A small helical protein must solve a mixed chemical problem to bind this PilZ domain-containing protein from Desulfobulbales. The target's surface places oily and aromatic side chains, which favor being covered, beside charged and polar ones, which need partners if they give up water.

The target's sequence: MEKRTHPRIPLKDLSVDASDGVGFFHGDVVDASRFGVCLTDFPKKLDVHVKKITVVINGRGKNFKMYVKPRWYSIDGLNTSIGAEIMNPSWDWTEFIMNFEPKSDNDVWDAAR

The starting minibinder's sequence: SESVIIKLMKSFLDEIQESGDLKKTFEKYRGEILKEMARVTNEDTKNFGRRFFKDYYEKAEKQ

Here is the predicted structure of the unmutated complex.
């Protein structure tokens, strides 16, 4: 079994605008990694069964446009939360997330060996 | 230098997006990654590069 562990970074002060291809919805970022996001506070109208969702994440003086693939969802009363995979993380997103990651890992990945 | 390895990371990401094939892209870039990482002298930059490429190596192995 391959173990995939990417640090999940709790993030405040990041909001998200999302489109399921039909509607446009506002929510917030809960946490993120280089390859994934957890989003919350969407209305139930957001279609969580679409193949991909267009998101624009704003905050901290940054703006990130991306496509995400829903992997799970949760409905709590009137609100939907979504866990999603980022389909092609940009350099800007990657750099932003990596600046929050723990820096104690001096993995000796030198793939030529 | 440091700007060379950053440009390499960006080019690598662009090619993944264009080709859609992480494993082939990683294997194509492997030689240049090794060469340029060995030339980086700033420890923070070297560690950033190691963390960056490690995650992509791990994702490529899952394909």
């Amino acid at each position: 079994m391959e173990k995939r562990t990417h640090p999940r970074i709790p993030l405040k002060d990041l909001s998200v605008d999302a489109s399921d291809g039909v509607g446009f919805f506002h929510g917030d970022v809960v946490d993120a990694s280089r390859f994934g996001v957890c989003l919350t506070d969407f209305p139930k109208k957001l279609d969580v069964h679409v193949k991909k969702i267009t998101v624009v994440i704003n905050g901290r003086g940054k703006n990130f446009k991306m496509y995400v693939k829903p992997r799970w969802y949760s409905i709590d009363g009137l609100n939907t939360s979504i866990g999603a995979e980022i389909m092609n993380p940009s350099w800007d997103w990657t750099e932003f997330i990596m600046n929050f990651e723990p820096k104690s890992d001096n993995d000796v990945w030198d793939a030529a060996r | 230098s440091e700007s060379v390895i950053i440009k390499l990371m960006k080019s690598f990401l662009d090619e993944i997006q264009e080709s859609g094939d992480l494993k082939k892209t990683f294997e194509k870039y492997r030689g240049e990654i090794l060469k340029e990482m060995a030339r980086v002298t700033n420890e923070d930059t070297k560690n950033f590069g190691r963390r960056f490429f490690k995650d992509y190596y791990e994702k490529a192995e899952k394909q």

Every structure and outcome here comes from computational prediction, with nothing measured. Each mutant carries one or more swaps in the binder and is compared with the parent, the best design up to that point.

## Position 52

Q: What does changing phenylalanine 52 to valine do to the interaction with the target?

A: It is predicted to loosen it greatly. In the parent, Phe52 on the third helix lies against the target's Trp91, Thr94 and Met98. The mutant cannot be placed reliably, perhaps because valine is too short to fill that space.

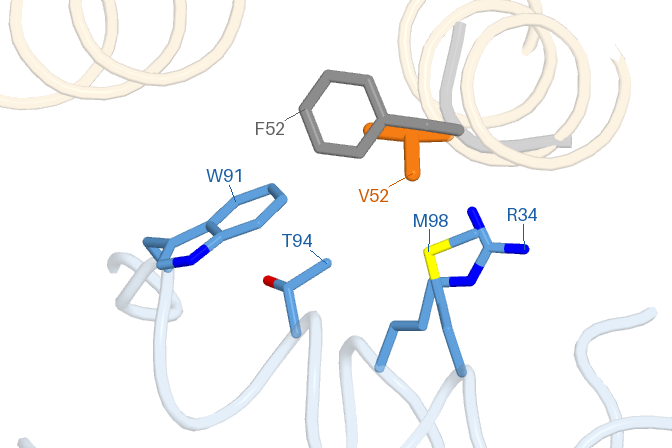
Phenylalanine 52 to valine, overlaid on the parent's pose near target Trp91, Thr94 and Met98, with the old side chain gray, the new orange and target residues blue. The close-ups each come from a single predicted structure, whose polar contacts are dashed; only those that persist from model to model count as bonds in the text.

## Positions 51, 53 and 62

Q: Do arginine 51 to leucine, phenylalanine 53 to tryptophan and lysine 62 to methionine push affinity up or down?

A: Far down, by prediction, and the bound arrangement becomes uncertain. The parent's Arg51 forms a salt bridge with target Glu101, Phe53 touches target Trp109, and Lys62 has no lasting partner. Leucine cannot pair with a charge, though any of the swaps could be responsible.

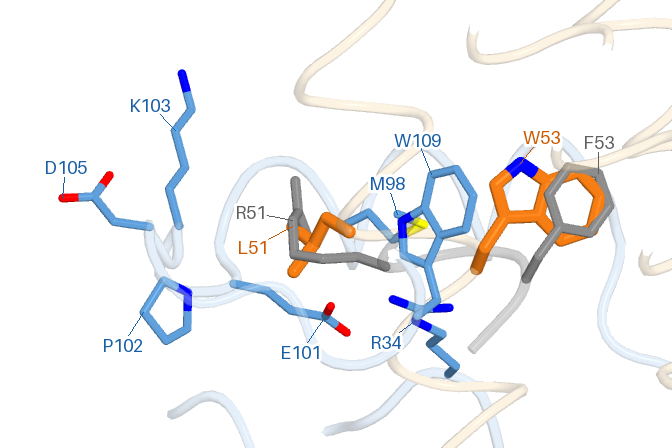
Arginine 51 to leucine and phenylalanine 53 to tryptophan, with target Arg34, Met98, Glu101 and Trp109.

## Positions 13, 52 and 53

Q: True or false: leucine 13 to asparagine, phenylalanine 52 to tryptophan and phenylalanine 53 to valine make a weaker binder?

A: True, much weaker in the model, with no dependable placement. The parent's Leu13 and Phe52 both meet target Trp91. A polar amide and a larger ring may fit poorly there, while valine offers target Trp109 less surface.

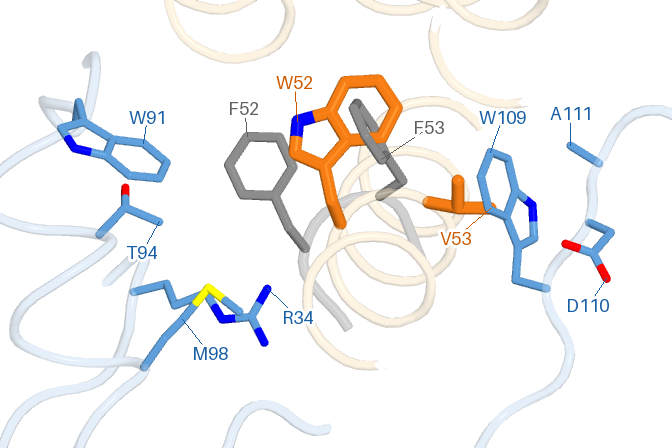
Phenylalanine 52 to tryptophan and phenylalanine 53 to valine, overlaid on the parent's pose near target Trp91, Met98 and Trp109.

## Positions 33, 34 and 57

Q: What is the expected outcome of isoleucine 33 to leucine, leucine 34 to methionine and tyrosine 57 to leucine?

A: Probably diminished binding. Binder positions 33, 57 and 54 let go of target Trp109, while Met34 and Arg50 take it up. The exchange seems unfavorable, but no single swap can be blamed.

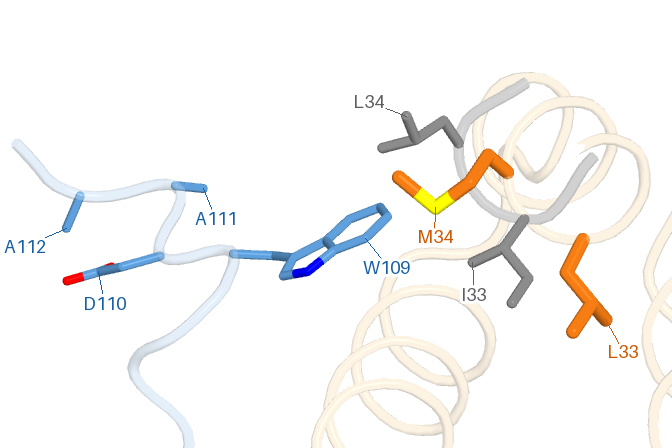
Isoleucine 33 to leucine and leucine 34 to methionine, with target Trp109, Ala111 and Ala112.

## Positions 17, 51 and 56

Q: What do glutamine 17 to leucine, arginine 51 to tyrosine and tyrosine 56 to glutamine do to the interaction?

A: They loosen it sharply in the prediction, leaving the pose unresolved. In the parent, these positions meet target Asn88, Glu101 and Phe35, respectively. Losing a charge pair and an aromatic contact together could account for it.

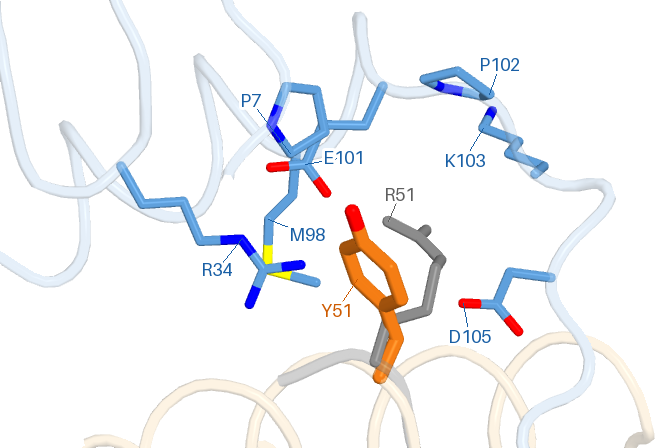
Arginine 51 to tyrosine, overlaid on the parent's pose near target Arg34, Met98 and Glu101.

## Position 48

Q: Does phenylalanine 48 to glycine push affinity up or down?

A: Predicted affinity falls steeply. The parent's Phe48 rests on target Trp91 and Met98, whereas the mutant finds no reliable fit. Glycine removes the whole side chain and may also destabilize the third helix.

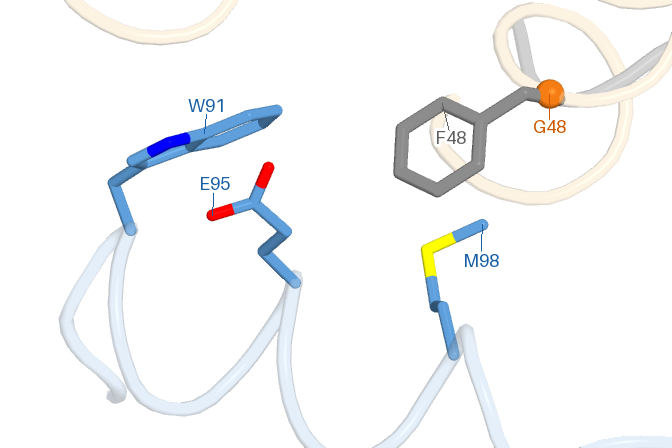
Phenylalanine 48 to glycine, overlaid on the parent's pose near target Trp91, Glu95 and Met98.

## Positions 13, 48 and 52

Q: True or false: leucine 13 to tyrosine, phenylalanine 48 to methionine and phenylalanine 52 to tyrosine make a weaker binder?

A: True, it is predicted to be weaker, and its placement is doubtful. All three original side chains touch target Trp91, so reshaping them together may spoil the fit around its ring.

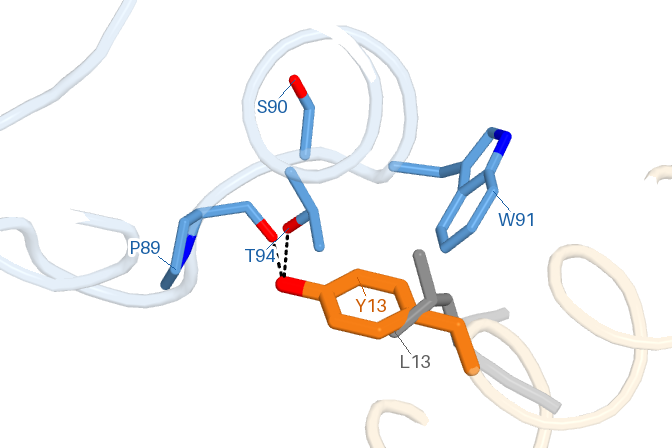
Leucine 13 to tyrosine, with target Pro89, Ser90, Trp91 and Thr94.

## Position 13

Q: What is the expected outcome of leucine 13 to isoleucine?

A: Probably improved binding. On the first helix, Ile13 keeps leucine's contact with target Trp91 and adds Ser90, while binder Gln17 gains a hydrogen bond to the backbone of target Asn88. Branching nearer the backbone apparently suits this loop at the same size and oiliness. This mutant becomes the parent.

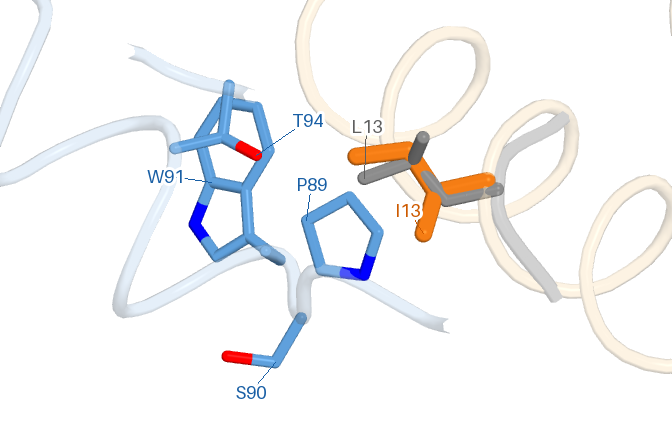
Leucine 13 to isoleucine, with target Pro89, Ser90, Trp91 and Thr94.

## Position 48

Q: What does phenylalanine 48 to methionine do to the interaction?

A: It is predicted to loosen it. Met48 still reaches target Trp91 but loses Met98, and binder Arg50 and Lys54 leave target Val108. A new hydrogen bond from binder Asn47 to target Ser104 does not compensate. A flexible chain probably covers this patch less well than a flat ring.

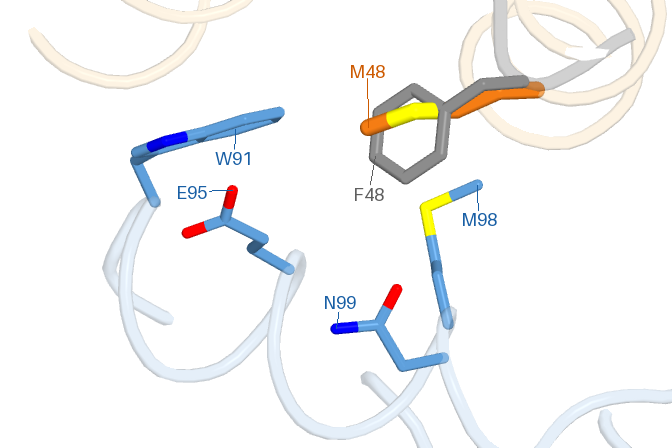
Phenylalanine 48 to methionine, with target Trp91, Glu95 and Met98.

## Position 48

Q: Does phenylalanine 48 to isoleucine push affinity up or down?

A: Far down in the model, which cannot settle on a complex. Isoleucine is hydrophobic too, so spanning target Trp91 and Met98 seems to require phenylalanine's shape and reach.

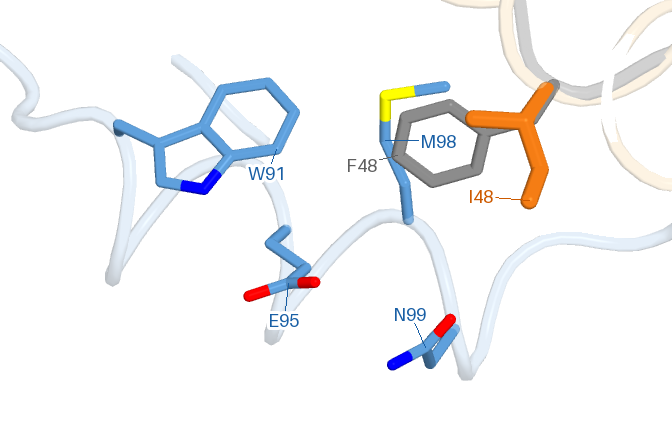
Phenylalanine 48 to isoleucine, overlaid on the parent's pose near target Trp91, Glu95 and Met98.

## Positions 53, 57 and 59

Q: True or false: phenylalanine 53 to tyrosine, tyrosine 57 to lysine and lysine 59 to arginine make a weaker binder?

A: False, it is predicted to bind much more strongly. Tyr53 keeps a ring against target Trp109, and Arg59 stays on target Phe35. Lys57 only grazes target Ala112 and Arg113, and binder positions 26, 33 and 57 all leave Trp109. Arginine's flat charged group can sit well on an aromatic ring, but the contacts neither explain the gain nor single out a swap. All three pass into the new parent.

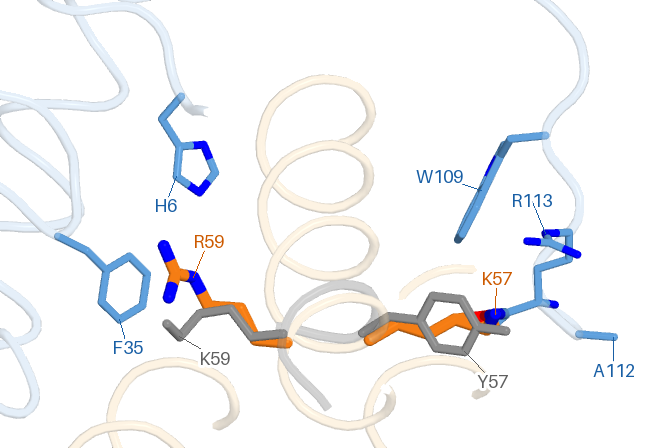
Tyrosine 57 to lysine and lysine 59 to arginine, with target Phe35, Trp109, Ala112 and Arg113.

## Positions 47, 48 and 60

Q: What is the expected outcome of asparagine 47 to serine, phenylalanine 48 to methionine and alanine 60 to valine?

A: Probably diminished binding. The shorter Ser47 loses asparagine's hydrogen bonds to target Ser104, and Met48 keeps target Met98 but gives up Trp91 and Glu95. Either loss could matter. Position 60 stays clear of the target.

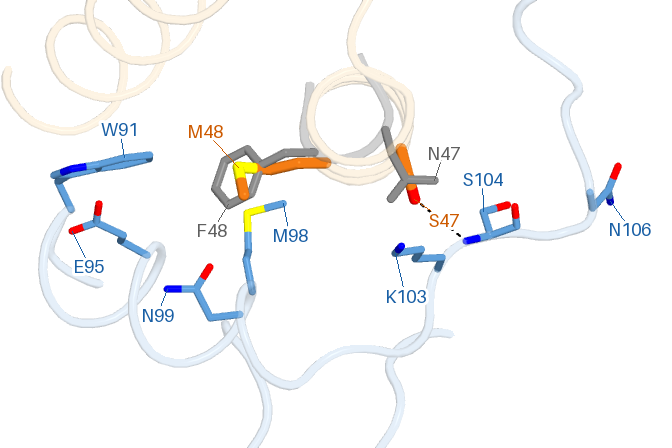
Asparagine 47 to serine and phenylalanine 48 to methionine, with target Trp91, Met98, Lys103 and Ser104.

## Position 50

Q: What does arginine 50 to lysine do to the interaction?

A: The prediction is a looser interaction. Lys50 still touches target Trp109 and adds Asn106, so lost contacts are not the explanation. The charge is unchanged, but arginine's planar tip may lie better against tryptophan.

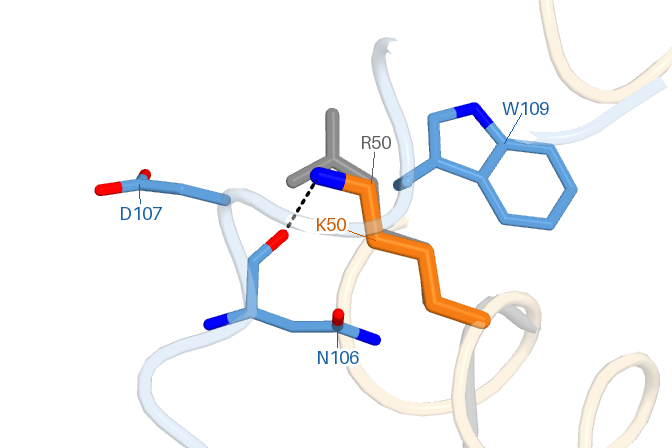
Arginine 50 to lysine, with target Asn106, Asp107 and Trp109.

## Position 48

Q: In the present parent, does phenylalanine 48 to methionine alone push affinity up or down?

A: Sharply down, as modelled. Met48 retains only target Met98, releasing Trp91 and Glu95, and binder Asp44 and Asn47 lose target Lys103. New contacts with target Thr94 and Phe35 do not make up for this. The ring may help seat its neighbors too.

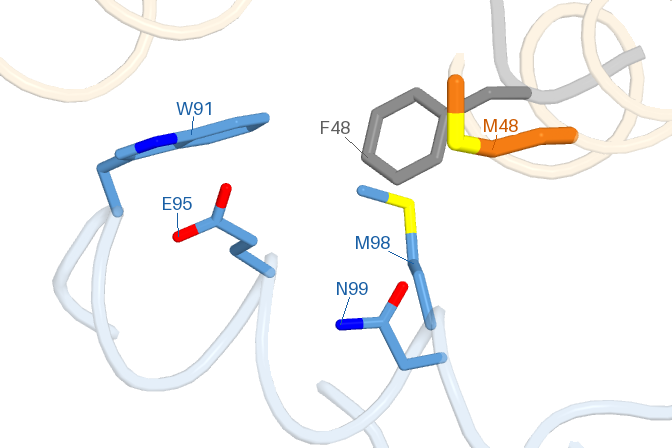
Phenylalanine 48 to methionine, with target Trp91, Glu95, Met98 and Asn99.

## Positions 10, 13 and 47

Q: True or false: lysine 10 to arginine, isoleucine 13 to alanine and asparagine 47 to serine make a weaker binder?

A: True, far weaker by prediction, with no trustworthy pose. The parent's Lys10 and Ile13 lie against target Trp91, and Asn47 bonds to target Ser104. Shortening two of these side chains plausibly weakens both areas.

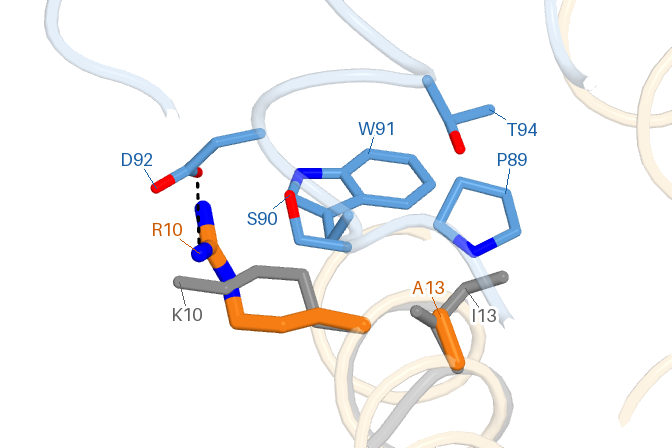
Lysine 10 to arginine and isoleucine 13 to alanine, with target Ser90, Trp91 and Asp92.

## Position 62

Q: What is the expected outcome of lysine 62 to alanine?

A: Probably greatly diminished binding. Lys62, near the binder's end, only brushes target Arg4, and alanine has no stable partner. Elsewhere, binder Gln17 loses its packing against target Asn88, and binder Asp55 gains target Phe35. These shifts do not explain so large a drop.

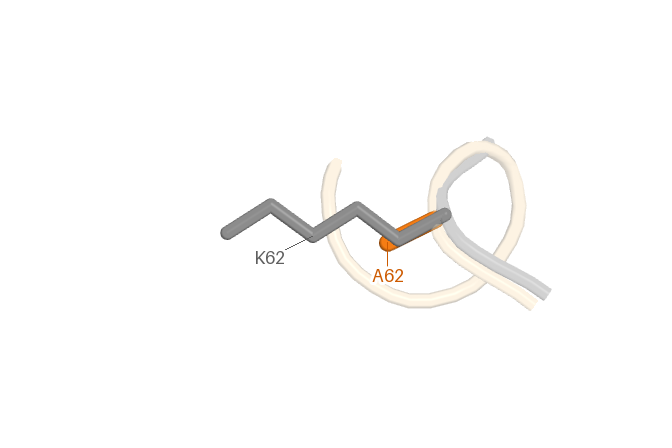
Lysine 62 to alanine, with the parent overlaid on the mutant's pose and no target residue near enough to draw.

## Positions 10, 34 and 53

Q: What do lysine 10 to aspartate, leucine 34 to phenylalanine and tyrosine 53 to valine do to the interaction?

A: They are predicted to loosen it severely, and the binder's position becomes unclear. Aspartate replaces lysine's long chain with a short acid beside target Trp91, while the other swaps reshape the contact with target Trp109. Either disturbance could be responsible.

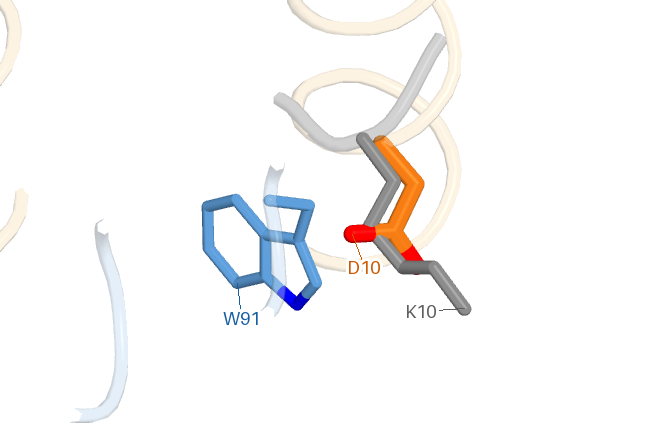
Lysine 10 to aspartate, overlaid on the parent's pose near target Trp91.

## Position 44

Q: Does aspartate 44 to glutamate push affinity up or down?

A: Neither, the prediction suggests. The salt bridge to target Lys103 fades to a glancing touch, and binder Glu58 loses its bridge to target Arg4. These pairs may contribute little, as is common for charges near water. The parent stays.

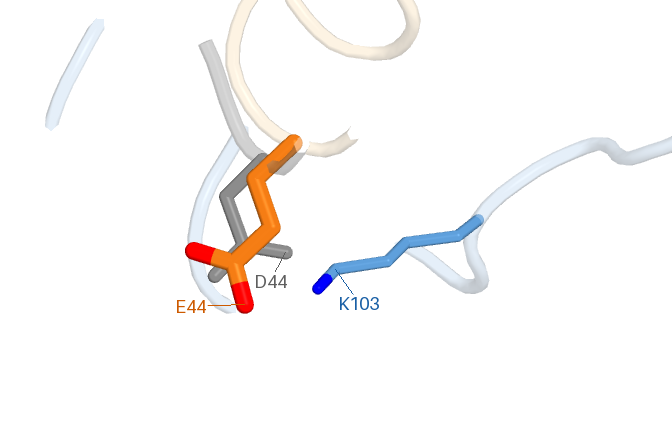
Aspartate 44 to glutamate, with target Lys103.

## What the target asks of a binder

The best design carries leucine 13 to isoleucine, phenylalanine 53 to tyrosine, tyrosine 57 to lysine and lysine 59 to arginine. Its complex is modelled with confidence, and its predicted binding is far better than at the start.

Its sequence: SESVIIKLMKSFIDEIQESGDLKKTFEKYRGEILKEMARVTNEDTKNFGRRFYKDYKERAEKQ

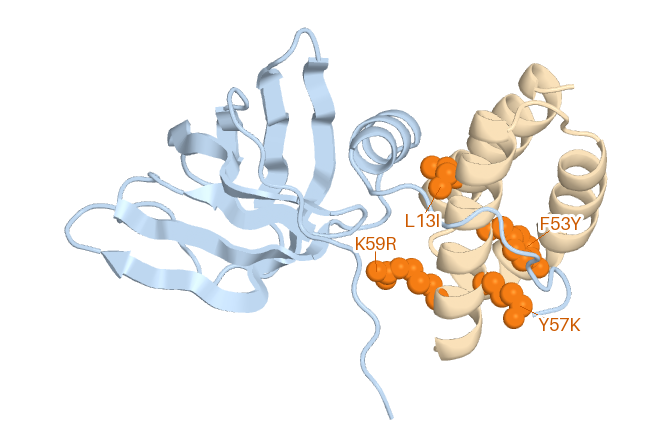
The whole final complex, with the target pale blue, the binder pale orange and side chains that differ from the start as orange spheres.

The predictions favor a closely fitted hydrophobic cover for target Trp91 and Met98. That means phenylalanine at binder positions 48 and 52 and isoleucine at 13, with Ile6, Met9 and Lys10 alongside. Target Trp109 is met by binder Leu34, Tyr53 and Arg50, with arginine preferred over lysine at 50. Target Phe35 is met by binder Tyr56 and Arg59, although the evidence for Tyr53, Lys57 and Arg59 applies only to the group.

Around these patches, the favored design pairs binder Arg51 with target Glu101 and binder Asp55 with target Arg34 and His6, while binder Gln17 and Asn47 hydrogen-bond to target Asn88 and Ser104. None of these binder residues is tested alone. Position 44 accepts either acid.

The predictions argue against glycine, isoleucine or methionine at 48, valine at 52 and, for unclear reasons, alanine at 62. Around target Trp91, they favor matching shape as well as hydrophobicity.